# Fitting a minibinder to aryl-sulfate sulfotransferase

The target is aryl-sulfate sulfotransferase from Hyphomicrobiales, possibly one domain of it.

Target sequence: MKTAIIKRSIVLDGHKTSVSLENEFWDGLREIAERNRANVSSLVRQIDHERKAGNLSSAIRVYVFNHFRARNKSEQPAAVEQPVRQPALSA

Starting minibinder, the first current lead: SSSADEVEEEAYDIMEKALRLLEAADEEDDDEDQEEITEKMKAILRQFDEILRKNPKLRRPRRLFRFFTRAFRSRIAAASS

In silico complex, binder last:
Amino acid sequence: MKTAIIKRSIVLDGHKTSVSLENEFWDGLREIAERNRANVSSLVRQIDHERKAGNLSSAIRVYVFNHFRARNKSEQPAAVEQPVRQPALSA
Amino acid sequence: SSSADEVEEEAYDIMEKALRLLEAADEEDDDEDQEEITEKMKAILRQFDEILRKNPKLRRPRRLFRFFTRAFRSRIAAASS
């Protein structure tokens, strides 16, 4: 069954959590993870930890939006600013 | 470039409304309220189309426009029978 939202299970602090997002936001999240040399689970854990309000899916959408908005404002080509180079850390 | 214009900021403001509308769509279970959310999504899509039509040189936010346009169209289609 095709759906507007893709549900994925993500392990957060030893607990499975279901996250439902549109494909475009999953793709954006994956791109950010690759750029940071992290994985999607570690990004989601970070977003969940820093979340102030709203559900997790909405917090992820805001995170992805703010990331690309900040990139648009500070860089024309990707050659100028560098993301923080951190190896992915597994918990 | 280093230049941001008023059209770009307007586009981001509309996208923030779109974010809140996606959150509302996730949380709402009432069919009548879901129909209202769907109509608001259609209105935002019209705003995106208008901005892009009036500003064909607008490049930076185009990827984000596509994020929301595709997400909204998918949700609207799922809400329709």

Every structure described here is computed, and so is every reported effect on binding; none of it comes from an experiment.

## Helix 3 and helix 1 around the target's aromatic side chains

What is the expected affinity change for the R60Q variant?

A decrease. R60Q is predicted to bind less well than the current lead, which stays as it is. Binder Arg60 sits on helix 3, where its backbone hydrogen-bonds to target Asn72, its side chain hydrogen-bonds to that residue's backbone, and the two residues lie against each other. Gln60 keeps none of this. Nearby, binder Phe68 also loses its contacts with target Phe25 and Phe65. The missing contacts may contribute to the decline, but they don't show how much is owed to position 60 itself.

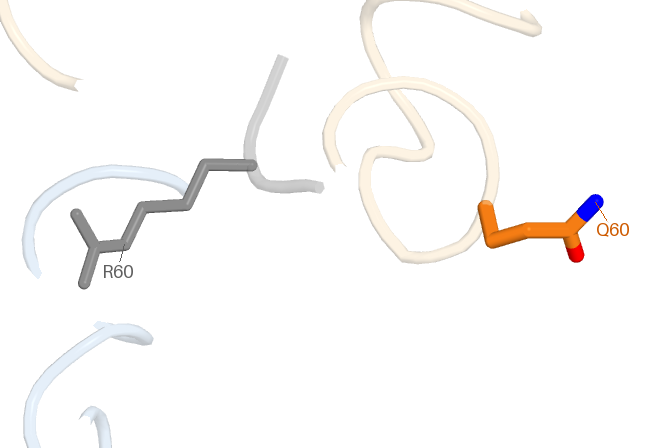
R60Q, with the old side chain in gray and the new one in orange, the old binder being laid onto the new pose; no target residue is close enough to be drawn in blue. Only one of the repeated predictions is pictured each time, with dashes for its possible hydrogen bonds; the text counts only contacts that most of the models share.

Is binding lost with L64R?

Yes, predicted binding declines, and the substitution is not kept. Binder Leu64, on helix 3, nestles against target Phe65 and Phe68. Arg64 still touches Phe68 and forms a salt bridge with target Glu31, but it gives up Phe65 and brings its positive charge near target Arg35 and Arg71. A likely reason for the decline is that a charged side chain suits this aromatic, arginine-lined spot less well than a greasy one, even with a new salt bridge.

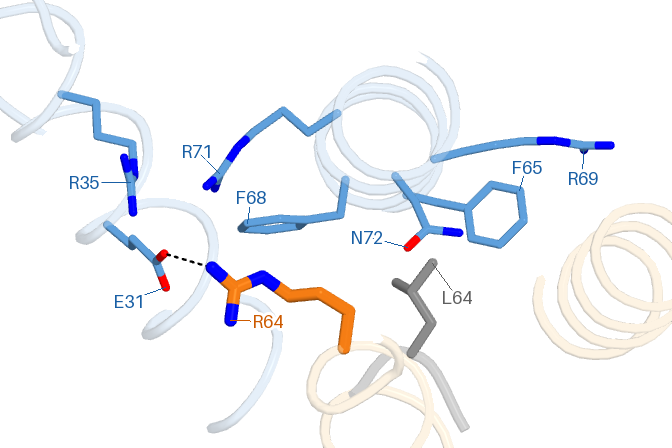
L64R, shown with target residues Glu31, Arg35, Phe65, Phe68, Arg69, Arg71 and Asn72.

Is the L22I variant worth synthesizing if my goal is tighter binding?

No, it probably binds worse, according to the prediction, and the current lead stands. Binder Leu22 is on helix 1 and touches target Phe25 and Arg61. Ile22 keeps Arg61 but loses Phe25. Both side chains are hydrophobic, so the difference probably lies in shape: the branched isoleucine seems to meet the aromatic ring less well. Binder Phe68 loses its own contacts with target Phe25 and Phe65 as well, while binder Glu9 gains a salt bridge with target Lys73.

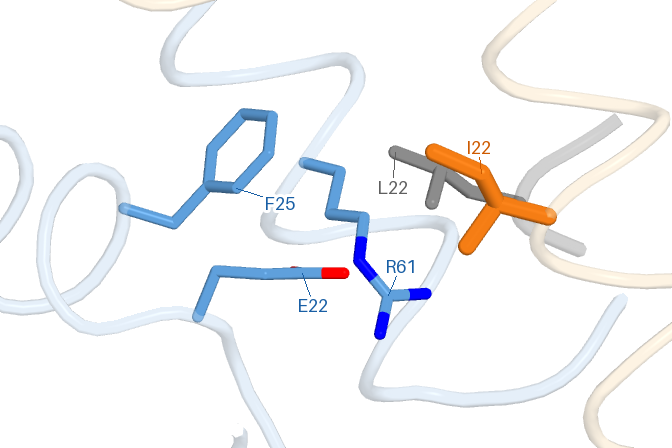
L22I, shown with target residues Glu22, Phe25 and Arg61.

## Position 71, beside target Glu22

True or false: the A71G variant binds the target less tightly than the current lead does.

True, it is predicted to bind less tightly, and Ala71 remains. This helix 3 residue rests its small side chain against target Glu22. Gly71 has no side chain to offer and only grazes target Glu22 and Glu24. Losing that bit of surface may explain part of the decline. Other contacts move too: the backbone hydrogen bond from binder Arg60 to target Asn72 disappears, as does the contact between binder Ser74 and target Ala4.

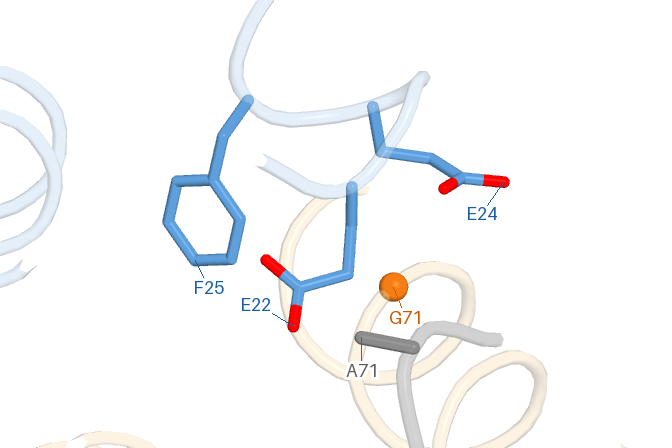
A71G, shown with target residues Glu22, Glu24 and Phe25.

What is the expected affinity change for the A71L variant?

A large decrease. A71L is predicted to bind far worse, so the current lead again keeps alanine. Leu71 actually touches more than Ala71 does, holding target Glu22 and adding Phe25. Yet the whole binder shifts in the modelled complex, and binder Leu22 loses Phe25 while binder Phe67 loses target Val64. The larger side chain is probably too bulky for this spot, so that its own gain comes at its neighbors' expense.

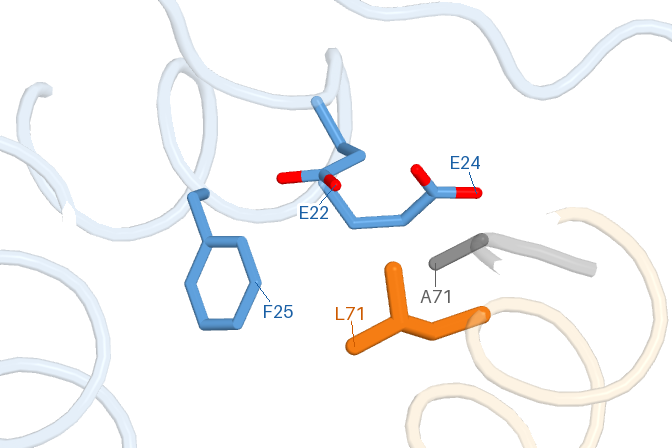
A71L, shown with target residues Glu22, Glu24 and Phe25.

## Where helix 1 and helix 3 work side by side

Is binding lost with S1T + E9Y + D26E + L64N?

Yes, predicted binding declines sharply, and none of the four is carried forward. Position 1, in a loop, touches nothing on the target before or after. On helix 1, Glu9 has a salt bridge with target Arg69, whereas Tyr9 only brushes Arg69 and Lys73. Glu26 keeps Asp26's salt bridge with target Arg61 and adds hydrogen bonds to Asn55 and Ser58. On helix 3, Asn64 still lies against target Phe65 and Phe68, as Leu64 does. The lost acidic charge at position 9 is one plausible cost, but the four changes come together and their shares can't be separated.

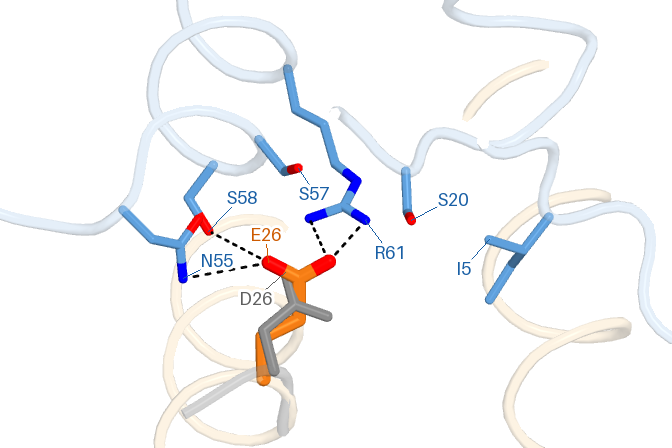
D26E, shown with target residues Ile5, Ser20, Asn55, Ser57, Ser58 and Arg61.

Is the F65L variant worth synthesizing if my goal is tighter binding?

Yes, likely worth it: F65L is predicted to bind better and becomes the current lead. The residue changed is the binder's own Phe65, on helix 3, not the target's Phe65. It makes no lasting contact with the target, and neither does Leu65. The one recorded gain is elsewhere, a salt bridge between binder Glu9 and target Lys73. That same salt bridge also appears in weaker designs above, so the contacts don't really explain the improvement.

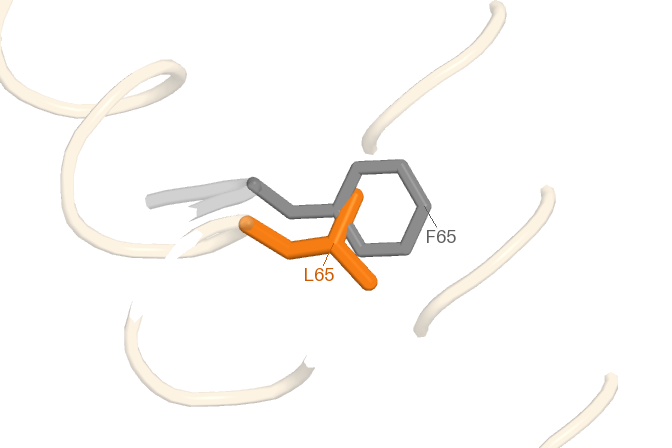
F65L on the binder; no target residue is close enough to be drawn.

True or false: the Y12F + R60Y + R63L + L64M variant binds the target less tightly than the current lead does.

True, it is predicted to bind less tightly, and the lead with Leu65 stays. On helix 1, Phe12 keeps Tyr12's contacts with target Phe65 and Arg69 but loses its hydrogen bond to Asn72 and its contact with Lys73. On helix 3, Tyr60 swaps Arg60's backbone hydrogen bond to Asn72 for a side-chain one to the backbone of target Phe68, and it touches Phe68, Asn72 and Glu75. Leu63 loses Arg63's salt bridge with target Glu31. Met64 keeps Leu64's place against Phe65 and Phe68. Lost polar and charged partners may outweigh the new contacts, though no single substitution can be blamed.

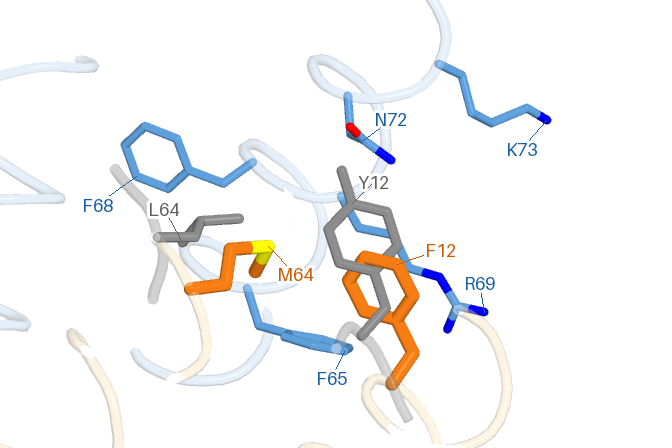
Y12F and L64M, shown with target residues Phe65, Phe68, Arg69, Asn72 and Lys73.

What is the expected affinity change for the E23D variant?

None to speak of. E23D is predicted to bind about as well as the current lead, which is left unchanged. Glu23, on helix 1, lies against target Ser58. The shorter Asp23 hydrogen-bonds to Ser58 and forms a salt bridge with target Arg61. Both residues are acidic, which probably helps the position tolerate the exchange, but the added contacts bring no predicted gain.

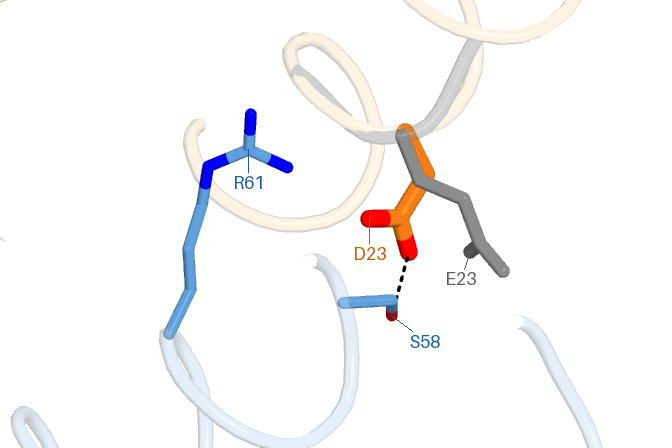
E23D, shown with target residues Ser58 and Arg61.

Is binding lost with Y12F + L19Y + R60A + F67M?

Yes, predicted binding declines, and the lead keeps its original residues at all four positions. On helix 1, Phe12 again lacks Tyr12's hydrogen bond to target Asn72, though it still touches that residue. Tyr19 stays against target Val62 and Phe65 but loses the contacts Leu19 has with Phe25 and Arg61. On helix 3, Ala60 still touches Asn72 without the backbone hydrogen bond, and Met67 keeps Phe67's contacts with Glu24, Phe25 and Val64 while adding Phe68. Tyrosine's size and polarity may suit the hydrophobic spot at position 19 poorly, but the combination doesn't prove it.

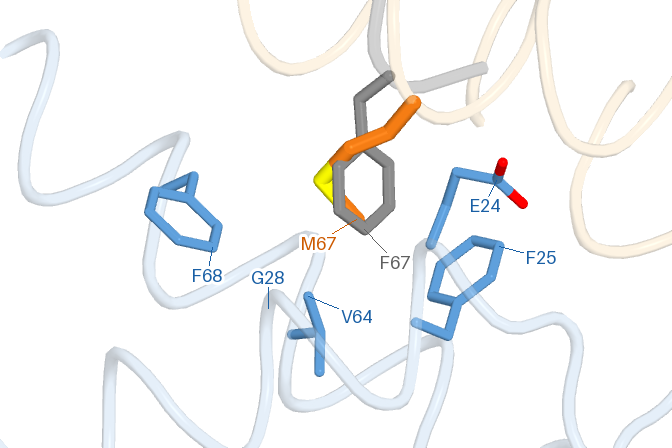
F67M, shown with target residues Glu24, Phe25, Gly28, Val64 and Phe68.

## Helix 3 from Asn72 toward target Ala4

Is the R60V variant worth synthesizing if my goal is tighter binding?

Probably not; predicted binding looks unchanged, and the lead keeps Arg60. Val60 makes no lasting contact, so the backbone hydrogen bond to target Asn72 and the contact beside it are gone. Binder Pro61, next door, now rests against Asn72, which may make up for part of the loss. The salt bridge between binder Glu9 and target Lys73 disappears too, apparently at little predicted cost here.

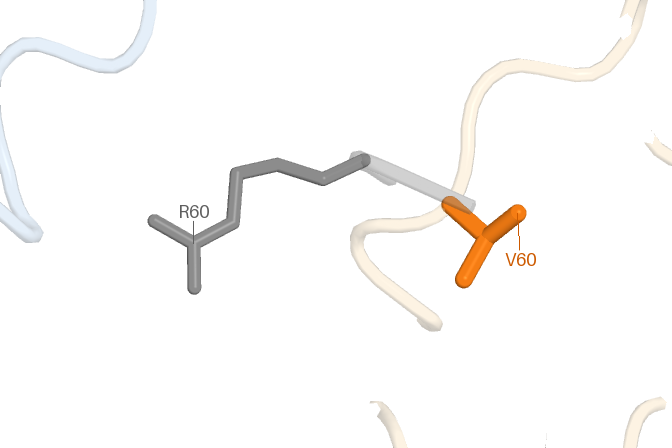
R60V, with the old binder laid onto the new pose; no target residue is close enough to be drawn.

True or false: the D26P + R59Q + L64F + R75L variant binds the target less tightly than the current lead does.

True, and by a wide margin in the prediction, so the lead is unchanged. The modelled complex is too uncertain for new contacts to be read. What is at stake is clearer. Asp26, on helix 1, forms a salt bridge with target Arg61. On helix 3, Arg59 has no lasting contact, Leu64 sits against target Phe65 and Phe68, and Arg75 touches Ile5 and forms a salt bridge with Glu22, despite lying near the like-charged Arg61. Removing charges that pair with the target may hurt, and proline often disrupts a helix, but the four effects can't be untangled.

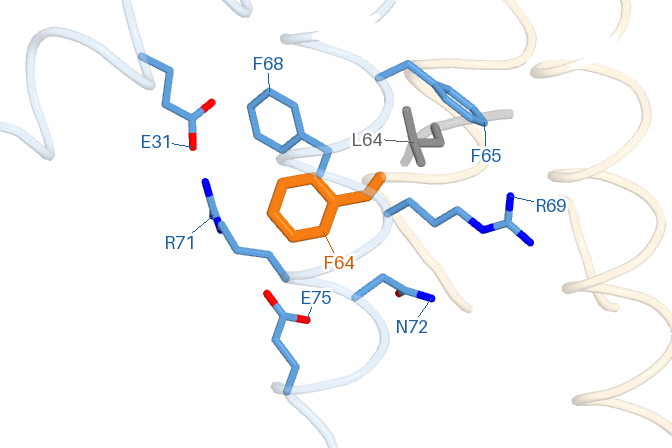
L64F, shown with target residues Glu31, Phe65, Phe68, Arg69, Arg71, Asn72 and Glu75.

What is the expected affinity change for the Q47R + R59A + F67A + S74A variant?

An increase. This design is predicted to bind better, and all four substitutions join Leu65 in the current lead. Position 47, on helix 2, and position 59, on helix 3, have no lasting target contact before or after. Phe67 reaches target Glu24, Phe25 and Val64; the much smaller Ala67 keeps only Glu24. Ala74 holds the same contact with target Ala4 that Ser74 has. Contacts are lost overall, so they don't explain the gain, and it belongs to the set rather than to any one member.

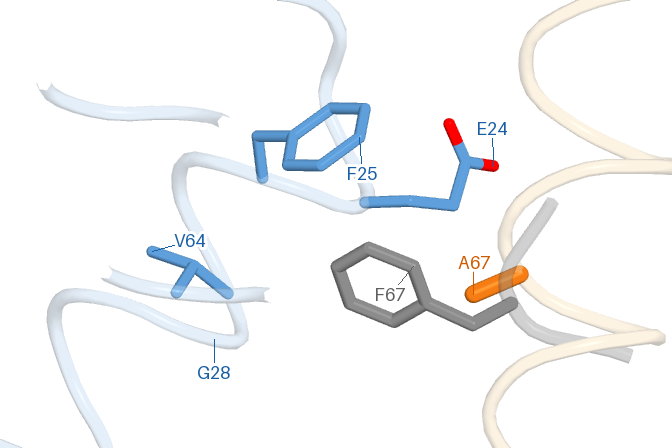
F67A, shown with target residues Glu24, Phe25, Gly28 and Val64.

## The loop, the start of helix 3, and target Arg61

Is binding lost with P61F?

Yes, predicted binding declines, and Pro61 stays. At the start of helix 3, proline only skims target Asn72, and so does the larger Phe61. The visible changes are in the surroundings: binder Glu9 loses its salt bridge with Lys73, Leu19 loses Phe25, and Arg60 no longer rests against Asn72, while Ala71 gains Phe25. A bulky aromatic side chain here may disturb its neighbors without earning a firm contact of its own.

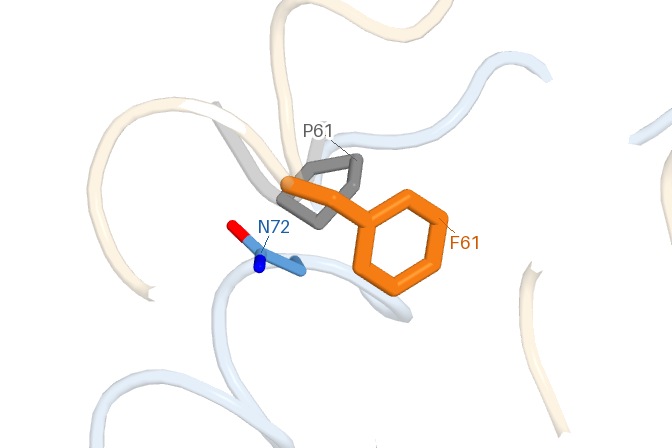
P61F, shown with target residue Asn72.

Is the P56G variant worth synthesizing if my goal is tighter binding?

No, it probably binds worse, by the same kind of prediction, and the lead keeps Pro56. This loop residue has no lasting contact with the target, and neither does Gly56. Binder Glu9 gains a salt bridge with target Arg69, while Leu19 loses its contact with Phe25. Glycine is more flexible than proline, so a looser loop may be part of the reason, though the contacts don't settle it.

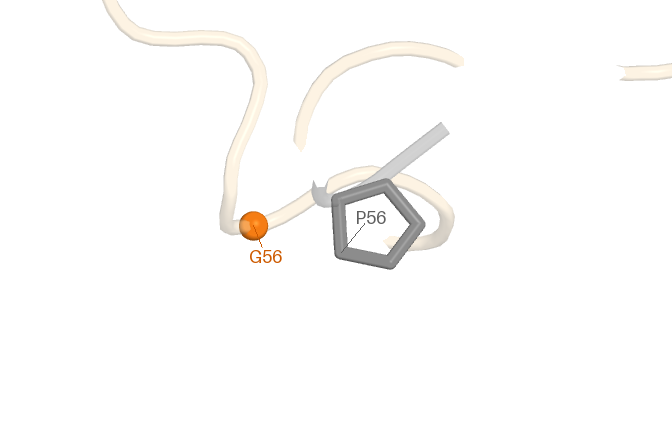
P56G; no target residue is close enough to be drawn.

True or false: the D26F variant binds the target less tightly than the current lead does.

True; the predicted loss is large, and Asp26 is retained. This helix 1 residue forms a salt bridge with target Arg61. Phe26 has no charge with which to replace it, and the modelled complex becomes too uncertain to show what the ring would touch. Losing the acidic group opposite an arginine is the likeliest reason, and here the substitution stands alone.

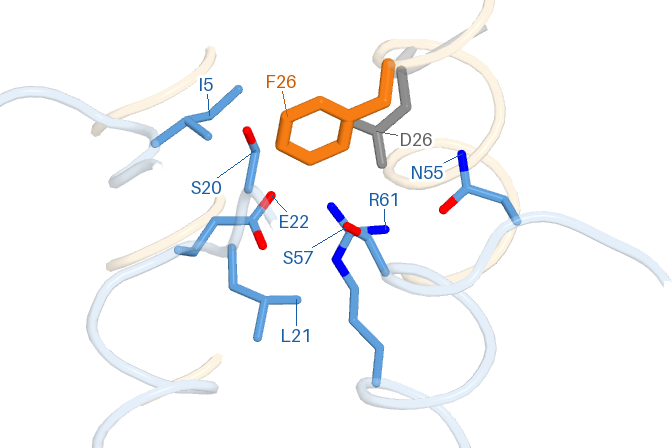
D26F, with the variant laid onto the earlier design's pose; target residues Ile5, Ser20, Leu21, Glu22, Asn55, Ser57 and Arg61 are drawn.

The overall best is therefore the lead carrying F65L + Q47R + R59A + F67A + S74A, which is predicted to bind better than the starting design.

Final sequence: SSSADEVEEEAYDIMEKALRLLEAADEEDDDEDQEEITEKMKAILRRFDEILRKNPKLARPRRLLRAFTRAFRARIAAASS

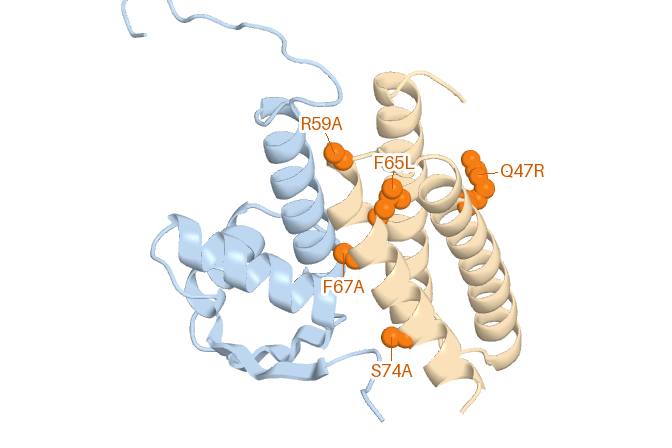
The whole final complex, with the target in pale blue, the binder in pale orange, and the side chains that differ from the start as orange spheres.

## What this target wants from a binder

The predictions favor a hydrophobic strip from helices 1 and 3 laid against target Phe25, Phe65 and Phe68. Binder Met15, Leu19, Leu22, Leu64 and Phe68 form it in the final model. Leucine is favored over isoleucine at position 22 and over arginine at position 64. The other changes at 64, and tyrosine at 19, were tried only in combinations, so the case against them is weaker.

Around that strip, the target's positive charges call for acids. Asp26 facing Arg61 has the clearest support, since phenylalanine there is predicted to be very costly. Glutamate keeps that salt bridge, but was tested only within a poor combination. Position 23 accepts either acid. Glu9 and Glu16 face Lys73 and Arg69, though the exact partner of Glu9 varies and its salt bridge doesn't track the outcome reliably. Conversely, Arg63 and Arg75 pair with target Glu31 and Glu22; their loss was seen only among other changes. Tyr12 offers both an aromatic face and a hydrogen bond to Asn72, and the designs lacking that bond do worse, again in combinations.

Size matters at position 71, where alanine is favored over both glycine and leucine. Position 67 can be small, at least alongside the other substitutions that accompany F67A. Position 60 is harder to call: valine is tolerated, glutamine is not, and lost contacts alone don't separate them.

The predictions advise against placing a positive charge at position 64, removing the acid at 26, or adding bulk at 61 or 71. They also favor keeping Pro56, and the benefit of F65L is a reminder that residues without lasting target contacts can still matter.